The target is a DUF3224 domain-containing protein from Faecalibacterium, possibly a single domain of it.

Target sequence: MTEHRYQIQVSTQLGMRRGTLTWTEQGSALQGTLHFLHRANPFSGQVCSAGRRAFSGQIQTLVSRIPYQADCVLAGSGLTGTFHTASGDYSIVGEAFGPESTLSEETT

Starting nanobody, numbered sequentially along the chain: QVQLVESGGGLVQAEGSLRLSCLVSGDIPGNYLMGWYRQAPGKQREFVARIWSTDDTNYADSVRGRFTISKDNSKKTLYLQMGSLQPEDTAVYYCRLLSPGSYWGQGTQVTVSS

Predicted complex (target, then binder):
Amino acid sequence: MTEHRYQIQVSTQLGMRRGTLTWTEQGSALQGTLHFLHRANPFSGQVCSAGRRAFSGQIQTLVSRIPYQADCVLAGSGLTGTFHTASGDYSIVGEAFGPESTLSEETT
Amino acid sequence: QVQLVESGGGLVQAEGSLRLSCLVSGDIPGNYLMGWYRQAPGKQREFVARIWSTDDTNYADSVRGRFTISKDNSKKTLYLQMGSLQPEDTAVYYCRLLSPGSYWGQGTQVTVSS
């Protein structure tokens, strides 16, 4: 299984917040962890066409758990997407990182 | 539509300095990251430096301490200050914006002579 790892930034009601997405893919299924707000939040979802990934889970905050659906697009080393929640949509941007010291970008 | 236009490339002697600029046309949302990448002839495009909309930065190991990425939000311009240039820094340098979408500039040539 290939592990995917992205540094991300999420636009929240409280400003920009950093996190990481890590997941593995098996066929069209994906499972992973969103490290965000000092918590590890598991998620699961689907590998879709054209670099798309759709997944859902919950984000643990100090006072609540926030269910979300995420829609992301992978383009080379880049990631863009949205967390969809009952309180609104929150944008995601990110870039891959790993054991390698230099990230490669997509070539088509 | 967003467009990126790099400038500031050229020929410079080793140990010299250059400043690259990348002008962004169009709307930039509040959540983004921008970066500089480079591609030498016959090599893959490689990451150089990145700056997040929060002004946090990351650098490739090969340029850390020599290059500085910055931005000017009022001018919608990304900069790369390159110091202590060496011949291995010779490449086409590309600006990239990641926002809702992924955008590239057309590149600017940097040539470092010994």

All structures and changes in binding here are computed, not measured.

The first variant swaps the binder's tyrosine 32 to phenylalanine in CDR1, and arginine 50 to proline and serine 53 to isoleucine in CDR2. Tyr32 grazes target Gln9 and Val93, Arg50 forms a salt bridge with target Glu95, and Ser53 hydrogen-bonds to Gln9. The swaps are expected to weaken the complex greatly relative to the starting design, which remains the incumbent, the best design so far. No reliable pose emerges. Losing the charge and the hydroxyl could both matter, and proline may also distort the backbone.

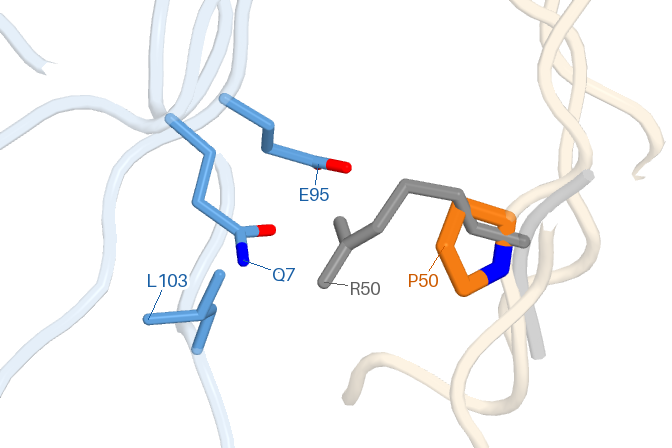
Arginine 50 to proline, overlaid on the earlier pose near target Gln7 and Glu95, with the old side chain gray, the new one orange and target residues blue. Dashes in these pictures mark polar contacts in a single prediction; a bond that most other predictions lack is treated as absent in the text.

In CDR3, arginine 96 goes to leucine and serine 99 to tyrosine. Arg96 hydrogen-bonds to target Ser77 and the backbone of Ala75, while Ser99 only brushes target Thr80 and Val93. The predicted effect on binding is strongly unfavorable. The model cannot place this variant with confidence. Leucine cannot supply arginine's hydrogen bonds, though the bulky tyrosine may share the blame.

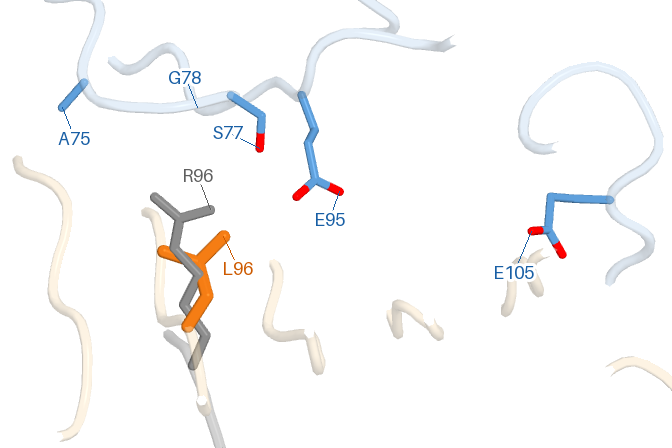
Arginine 96 to leucine, with target Ala75, Ser77 and Glu95.

Within CDR2, arginine 50 goes to serine, serine 53 to tyrosine and threonine 54 to isoleucine. Arg50 pairs with target Glu95, Ser53 and Thr54 hydrogen-bond to target Gln9, and Thr54 also rests against target Met16. This variant is modelled to bind far less tightly than the incumbent. Its pose is uncertain, plausibly because the salt bridge and the small hydroxyl side chains disappear together.

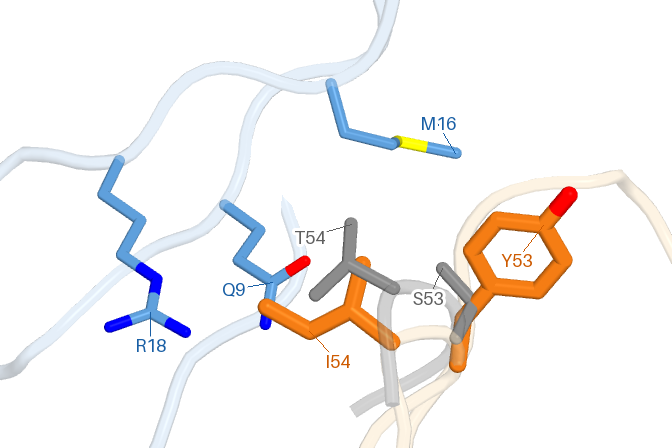
Threonine 54 to isoleucine and serine 53 to tyrosine, with target Gln9, Met16 and Arg18.

Arginine 50 to tyrosine comes with serine 53 to tryptophan and, in CDR3, glycine 101 to leucine. The first two replace the partners of target Glu95 and Gln9, while Gly101 hardly reaches target Thr80. If we introduce all three, the prediction is much looser binding. No dependable pose results. Tyrosine lacks the charge that complements Glu95, and the added bulk may be hard to accommodate.

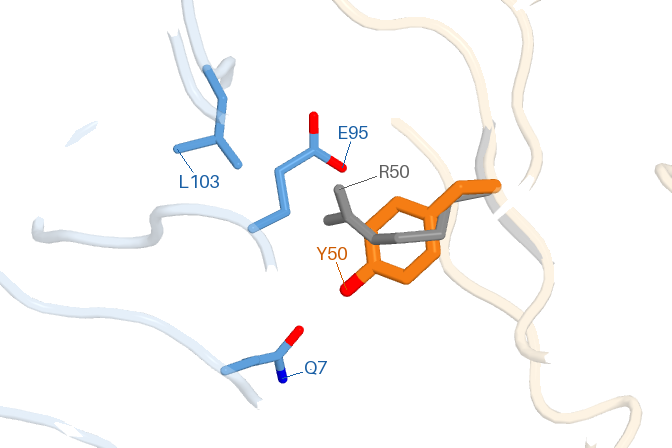
Arginine 50 to tyrosine, overlaid on the earlier pose near target Gln7 and Glu95.

Glycine 101 to arginine is tried alone, at the edge of the interface by target Thr80. The binder is likely looser than the incumbent in the model. Arg101 finds no lasting partner. The backbones of binder Tyr32 and Ser53 gain hydrogen bonds to target Gln9, but binder Arg96 loses its bond to target Ser77, so the cost may be an indirect shift in this version of CDR3.

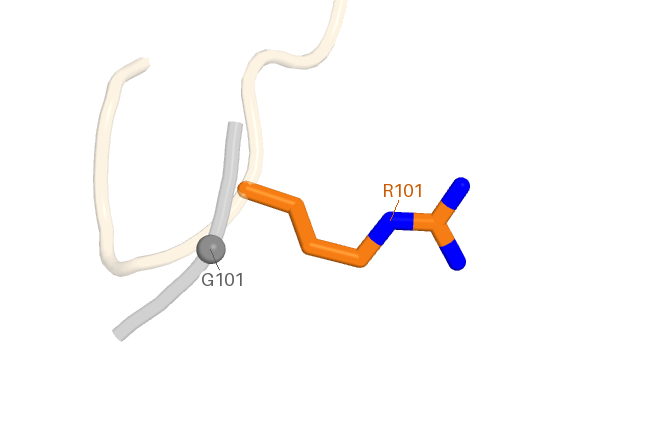
Glycine 101 to arginine, with no target residue close enough to draw.

Asparagine 31 to methionine, in CDR1, is paired with arginine 50 to tyrosine. Asn31 hydrogen-bonds to the side chains and backbones of target Gln9 and Ser91 and packs against Ser11, Met16 and Val93; Arg50 holds target Glu95. The pair is expected to weaken the complex severely. The binder has no convincing placement, perhaps because methionine cannot reproduce the amide's bonds and the salt bridge is gone too.

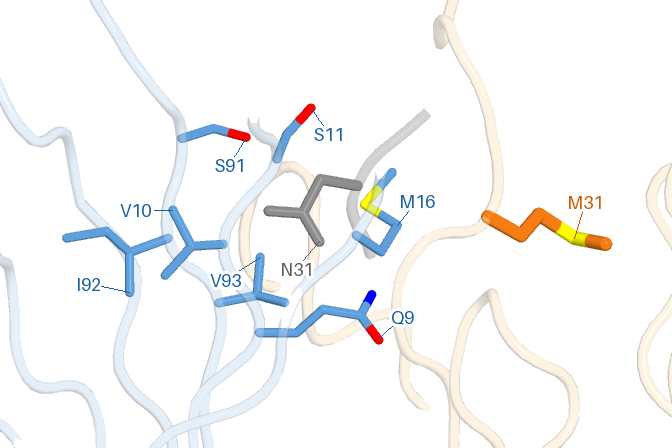
Asparagine 31 to methionine, overlaid on the earlier pose among target Gln9, Ser11, Met16, Ser91 and Val93.

Asparagine 58 goes to glutamine in CDR2, where Asn58 only skims target Gln7. The computed effect is favorable for binding, and this variant becomes the incumbent. Gln58 hydrogen-bonds to Gln7. The extra methylene probably brings the same amide chemistry within reach.

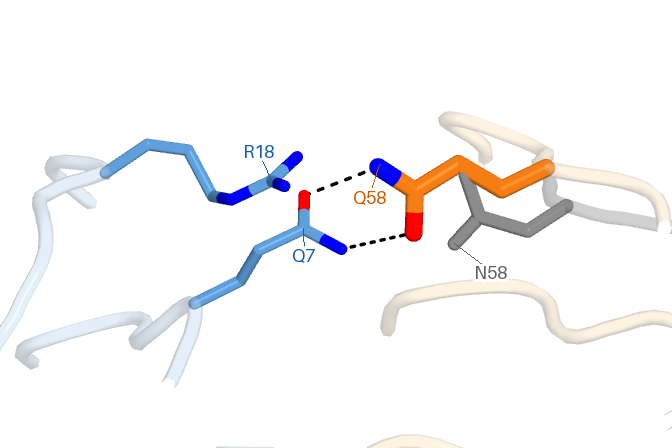
Asparagine 58 to glutamine, with target Gln7 and Arg18.

Arginine 96 to asparagine is combined with glycine 101 to phenylalanine. In the incumbent, Arg96 bonds to target Ser77 and the Ala75 backbone and forms a salt bridge with Glu95, while Gly101 grazes target Thr80. The variant is predicted to bind far less tightly. Its pose is unresolved. Asparagine is polar but probably lacks the necessary reach and charge, although the phenylalanine's contribution cannot be separated.

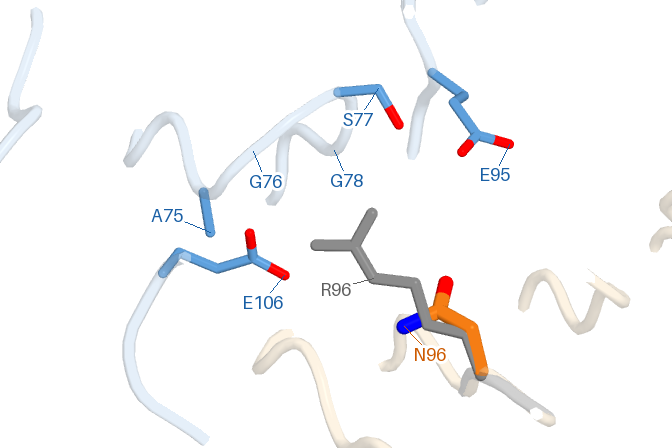
Arginine 96 to asparagine, overlaid on the earlier pose near target Ala75, Ser77 and Glu95.

In CDR3, leucine 98 goes to isoleucine, proline 100 to asparagine and serine 102 to valine. Leu98 lies against target Gly78 and Thr80, Pro100 has no consistent contact, and Ser102 brushes target Ala75. With these swaps we see tighter predicted binding, and all three carry forward. Ile98 now packs against target Val93, while Asn100 and Val102 lightly touch Thr80 and Ala75 respectively. The backbones of binder Tyr32 and Thr54 gain bonds to target Gln9, though binder Leu33, Tyr37 and Trp52 lose some packing. A better hydrophobic fit at Val93 is plausible, but no swap is isolated.

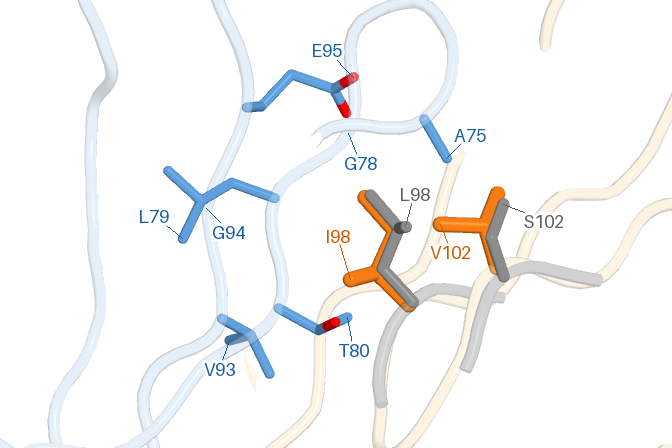
Leucine 98 to isoleucine and serine 102 to valine, with target Ala75, Gly78, Thr80 and Val93.

Glutamine 58, hydrogen-bonded to target Gln7, goes back to asparagine. The modelled binder is likely looser than the incumbent, so Gln58 stays. Asn58 again scarcely reaches Gln7, which supports side-chain length as the explanation.

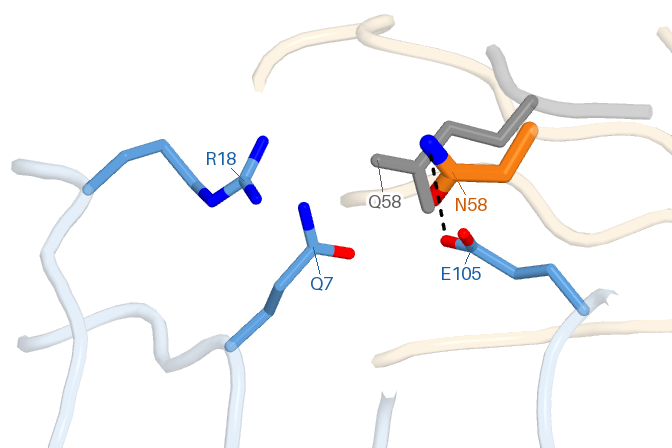
Glutamine 58 to asparagine, with target Gln7 and Arg18.

Tryptophan 52 goes to serine in CDR2. Its ring lies across target Gln7, Ile8, Gln9, Arg18 and Gly94. The swap is expected to weaken the complex. Ser52 merely grazes Gln9, and the backbone bonds from binder Tyr32 and Thr54 to that residue vanish. New packing by binder Leu33 and Val102 apparently cannot replace the broad aromatic surface.

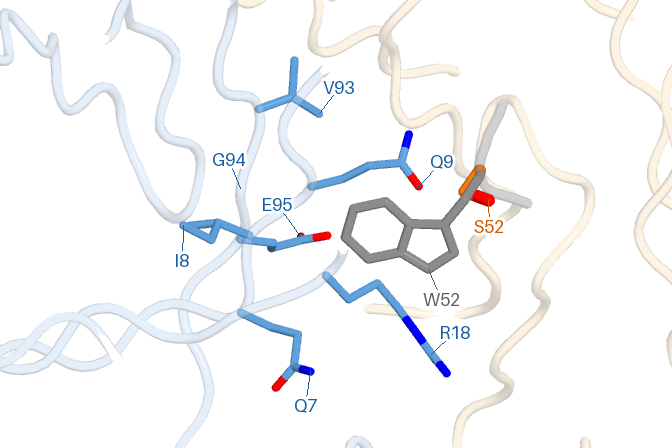
Tryptophan 52 to serine, with target Gln7, Ile8, Gln9, Arg18 and Gly94.

Glycine 101, in faint contact with target Thr80, goes to proline. The predicted effect is about neutral, and the incumbent stays. Pro101 touches Thr80 just as faintly. Binder Leu33 gains packing and Arg96 bonds to the target's Ala75 backbone, while Ile98 leaves target Val93 and the Tyr32 and Thr54 backbones release target Gln9. These shifts may roughly cancel.

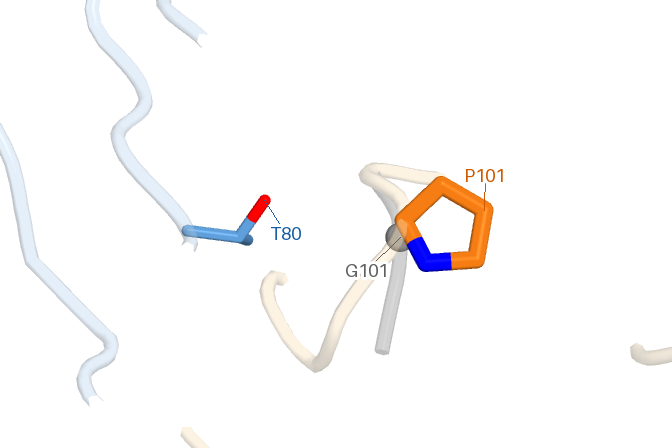
Glycine 101 to proline, beside target Thr80.

Tryptophan 52 to glutamate comes with threonine 54 to tyrosine. Trp52 covers target Gln7 through Gln9, Arg18 and Gly94; Thr54 meets target Met16 and bonds to Gln9 through its own backbone. The variant is computed to bind far less tightly than the incumbent. Glu52 makes a salt bridge with Arg18, and Tyr54 packs against Met16 and bonds to its backbone. These attractive contacts seem not to repay the loss of the ring, though the tyrosine may carry its own cost.

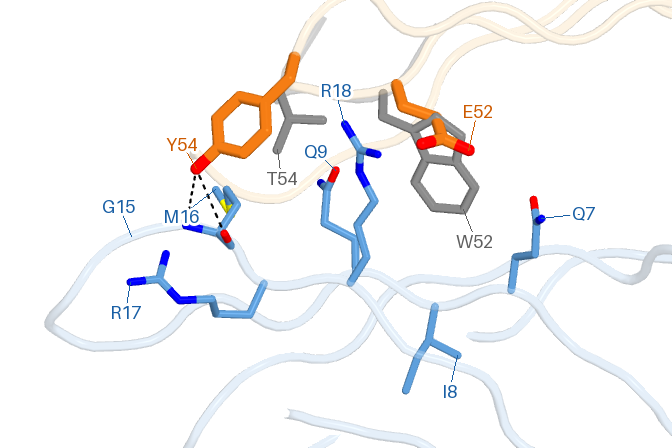
Tryptophan 52 to glutamate and threonine 54 to tyrosine, with target Gln9, Met16 and Arg18.

Glycine 30 to serine, in CDR1, is paired with glycine 101 to arginine. The glycines only brush target Met16 and Thr80 respectively. If we introduce both, the model gives tighter binding, and this becomes the incumbent. The new residues touch the same partners just as lightly, and the Tyr32 and Thr54 backbones lose their bonds to target Gln9, so the contacts do not explain the gain. Arg101 fared worse alone on the starting design, but CDR3 has since changed, so Ser30 cannot simply take the credit.

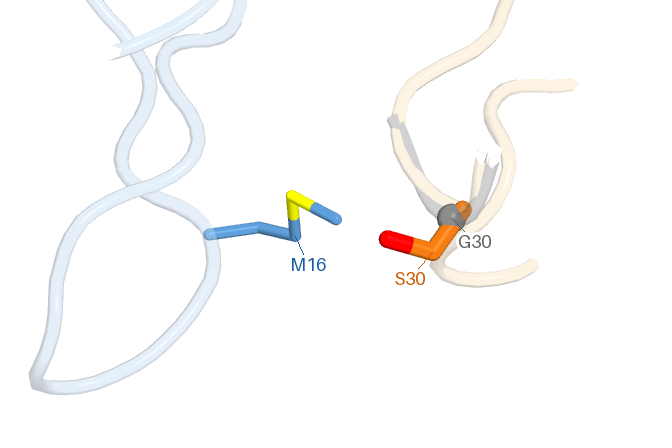
Glycine 30 to serine, beside target Met16.

Asparagine 31 goes to histidine and tyrosine 32 to tryptophan. Asn31 is the hub of hydrogen bonds to target Gln9 and Ser91, while Tyr32 skims Gln9 and Val93. The binder is likely much looser than the incumbent, by prediction. His31 keeps a bond to Ser91 and some packing, but loses the bonds to Gln9 and the target backbone. New bonds to Gln9 from the backbones of binder Trp32 and Ser53 appear to be poor substitutes for the compact amide's network.

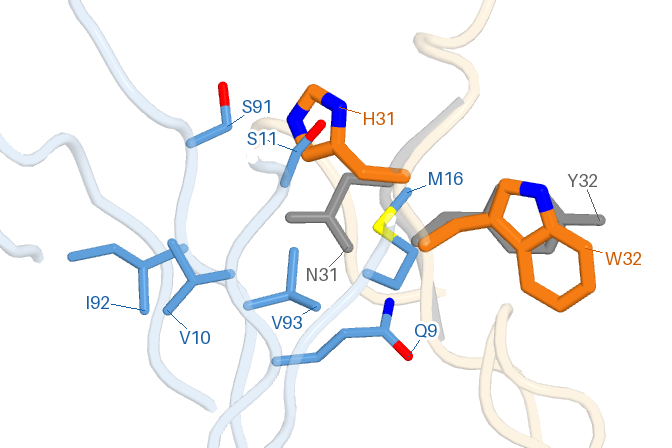
Asparagine 31 to histidine and tyrosine 32 to tryptophan, with target Gln9, Ser11, Met16 and Ser91.

Arginine 50 to leucine accompanies isoleucine 98 to threonine. Arg50 both packs against target Glu95 and pairs with its charge, and Ile98 rests on target Val93. The swaps are expected to weaken the complex. Both new residues keep the packing, but the salt bridge is lost, even as binder Arg96 gains one with target Glu105. The missing charge is a likely cause, and a more polar residue against Val93 may add to it.

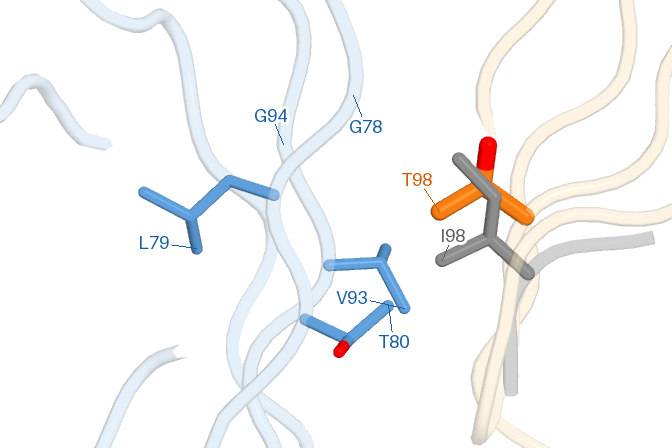
Isoleucine 98 to threonine, with target Gly78, Thr80 and Val93.

Asparagine 31 to aspartate is combined with arginine 50 to leucine, replacing the amide bonded to target Gln9 and Ser91 and the charge paired with target Glu95. The predicted effect is strongly unfavorable. Asp31 retains only a bond to Ser91 and packing on target Met16, and Leu50 again lacks the salt bridge. The drop exceeds that of the previous Leu50 variant, suggesting that position 31 needs the hydrogen-bond donor that aspartate lacks.

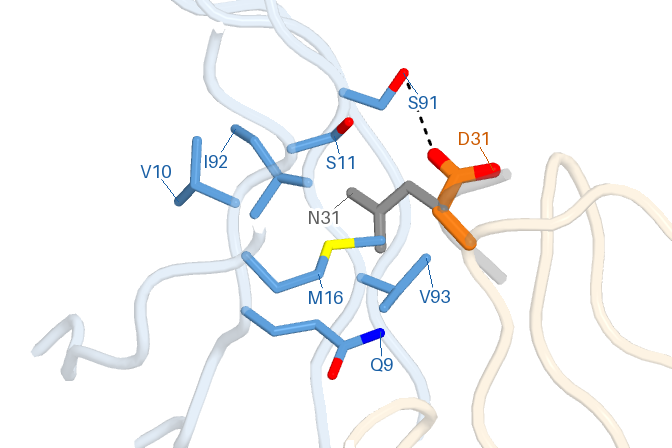
Asparagine 31 to aspartate, with target Gln9, Met16 and Ser91.

Serine 53, hydrogen-bonded to target Gln9, goes to leucine. This variant is modelled to bind about as tightly as the incumbent, which stays. Leu53 bonds to Gln9 through its backbone and packs against Gln9 and Met16, while binder Ile98 and Val102 lose packing. The hydroxyl therefore seems replaceable, which points toward Arg50 in the earlier variants that changed both positions.

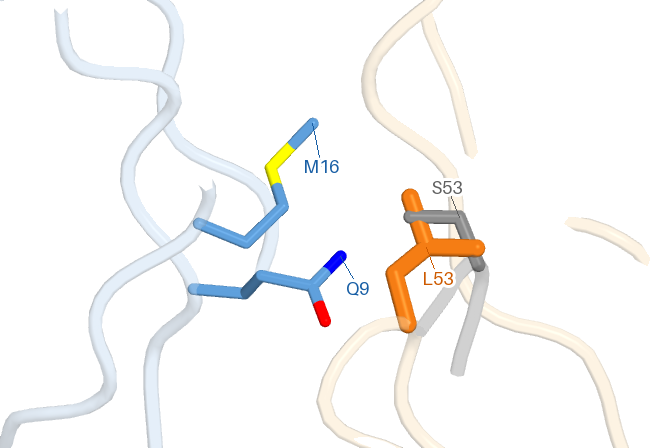
Serine 53 to leucine, with target Gln9 and Met16.

The best design overall is the variant that added Ser30 and Arg101, and it also carries Gln58, Ile98, Asn100 and Val102. It is predicted to bind far better than the starting design, with a confidently modelled interface.

Final sequence: QVQLVESGGGLVQAEGSLRLSCLVSGDIPSNYLMGWYRQAPGKQREFVARIWSTDDTQYADSVRGRFTISKDNSKKTLYLQMGSLQPEDTAVYYCRLISNRVYWGQGTQVTVSS

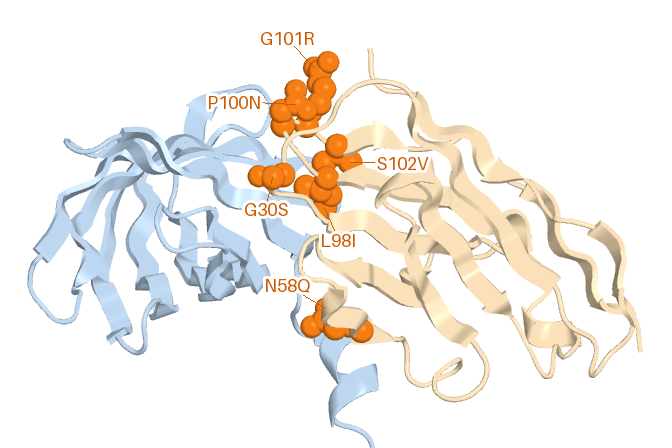
The whole final complex, with the target pale blue, the binder pale orange and side chains that differ from the start as orange spheres.

Against this target, the predictions favor a binder that covers the exposed strands with well-placed polar groups and a broad aromatic ring. That means asparagine at 31 for target Gln9 and Ser91, tryptophan at 52 across target Gln7 to Gln9 and Arg18, and glutamine at 58, long enough to reach Gln7. They also favor arginines at 50 and 96 facing target Glu95, with Arg96 reaching Ser77 as well. Every variant that removed either arginine fared worse, although always alongside other swaps.

Around this core, the favored design sets binder Asp56 against target Arg18 and Tyr37 against Glu95, with Thr54 on target Met16 and the hydrophobic Ile98 and Val102 on target Val93 and Ala75. Position 53 accepts serine or leucine, and the effect of position 101 seems to depend on the swap and its background. The predictions argue against shortening 58, removing the ring at 52, replacing the amide at 31 or neutralizing either anchoring arginine, even when new contacts appear in exchange.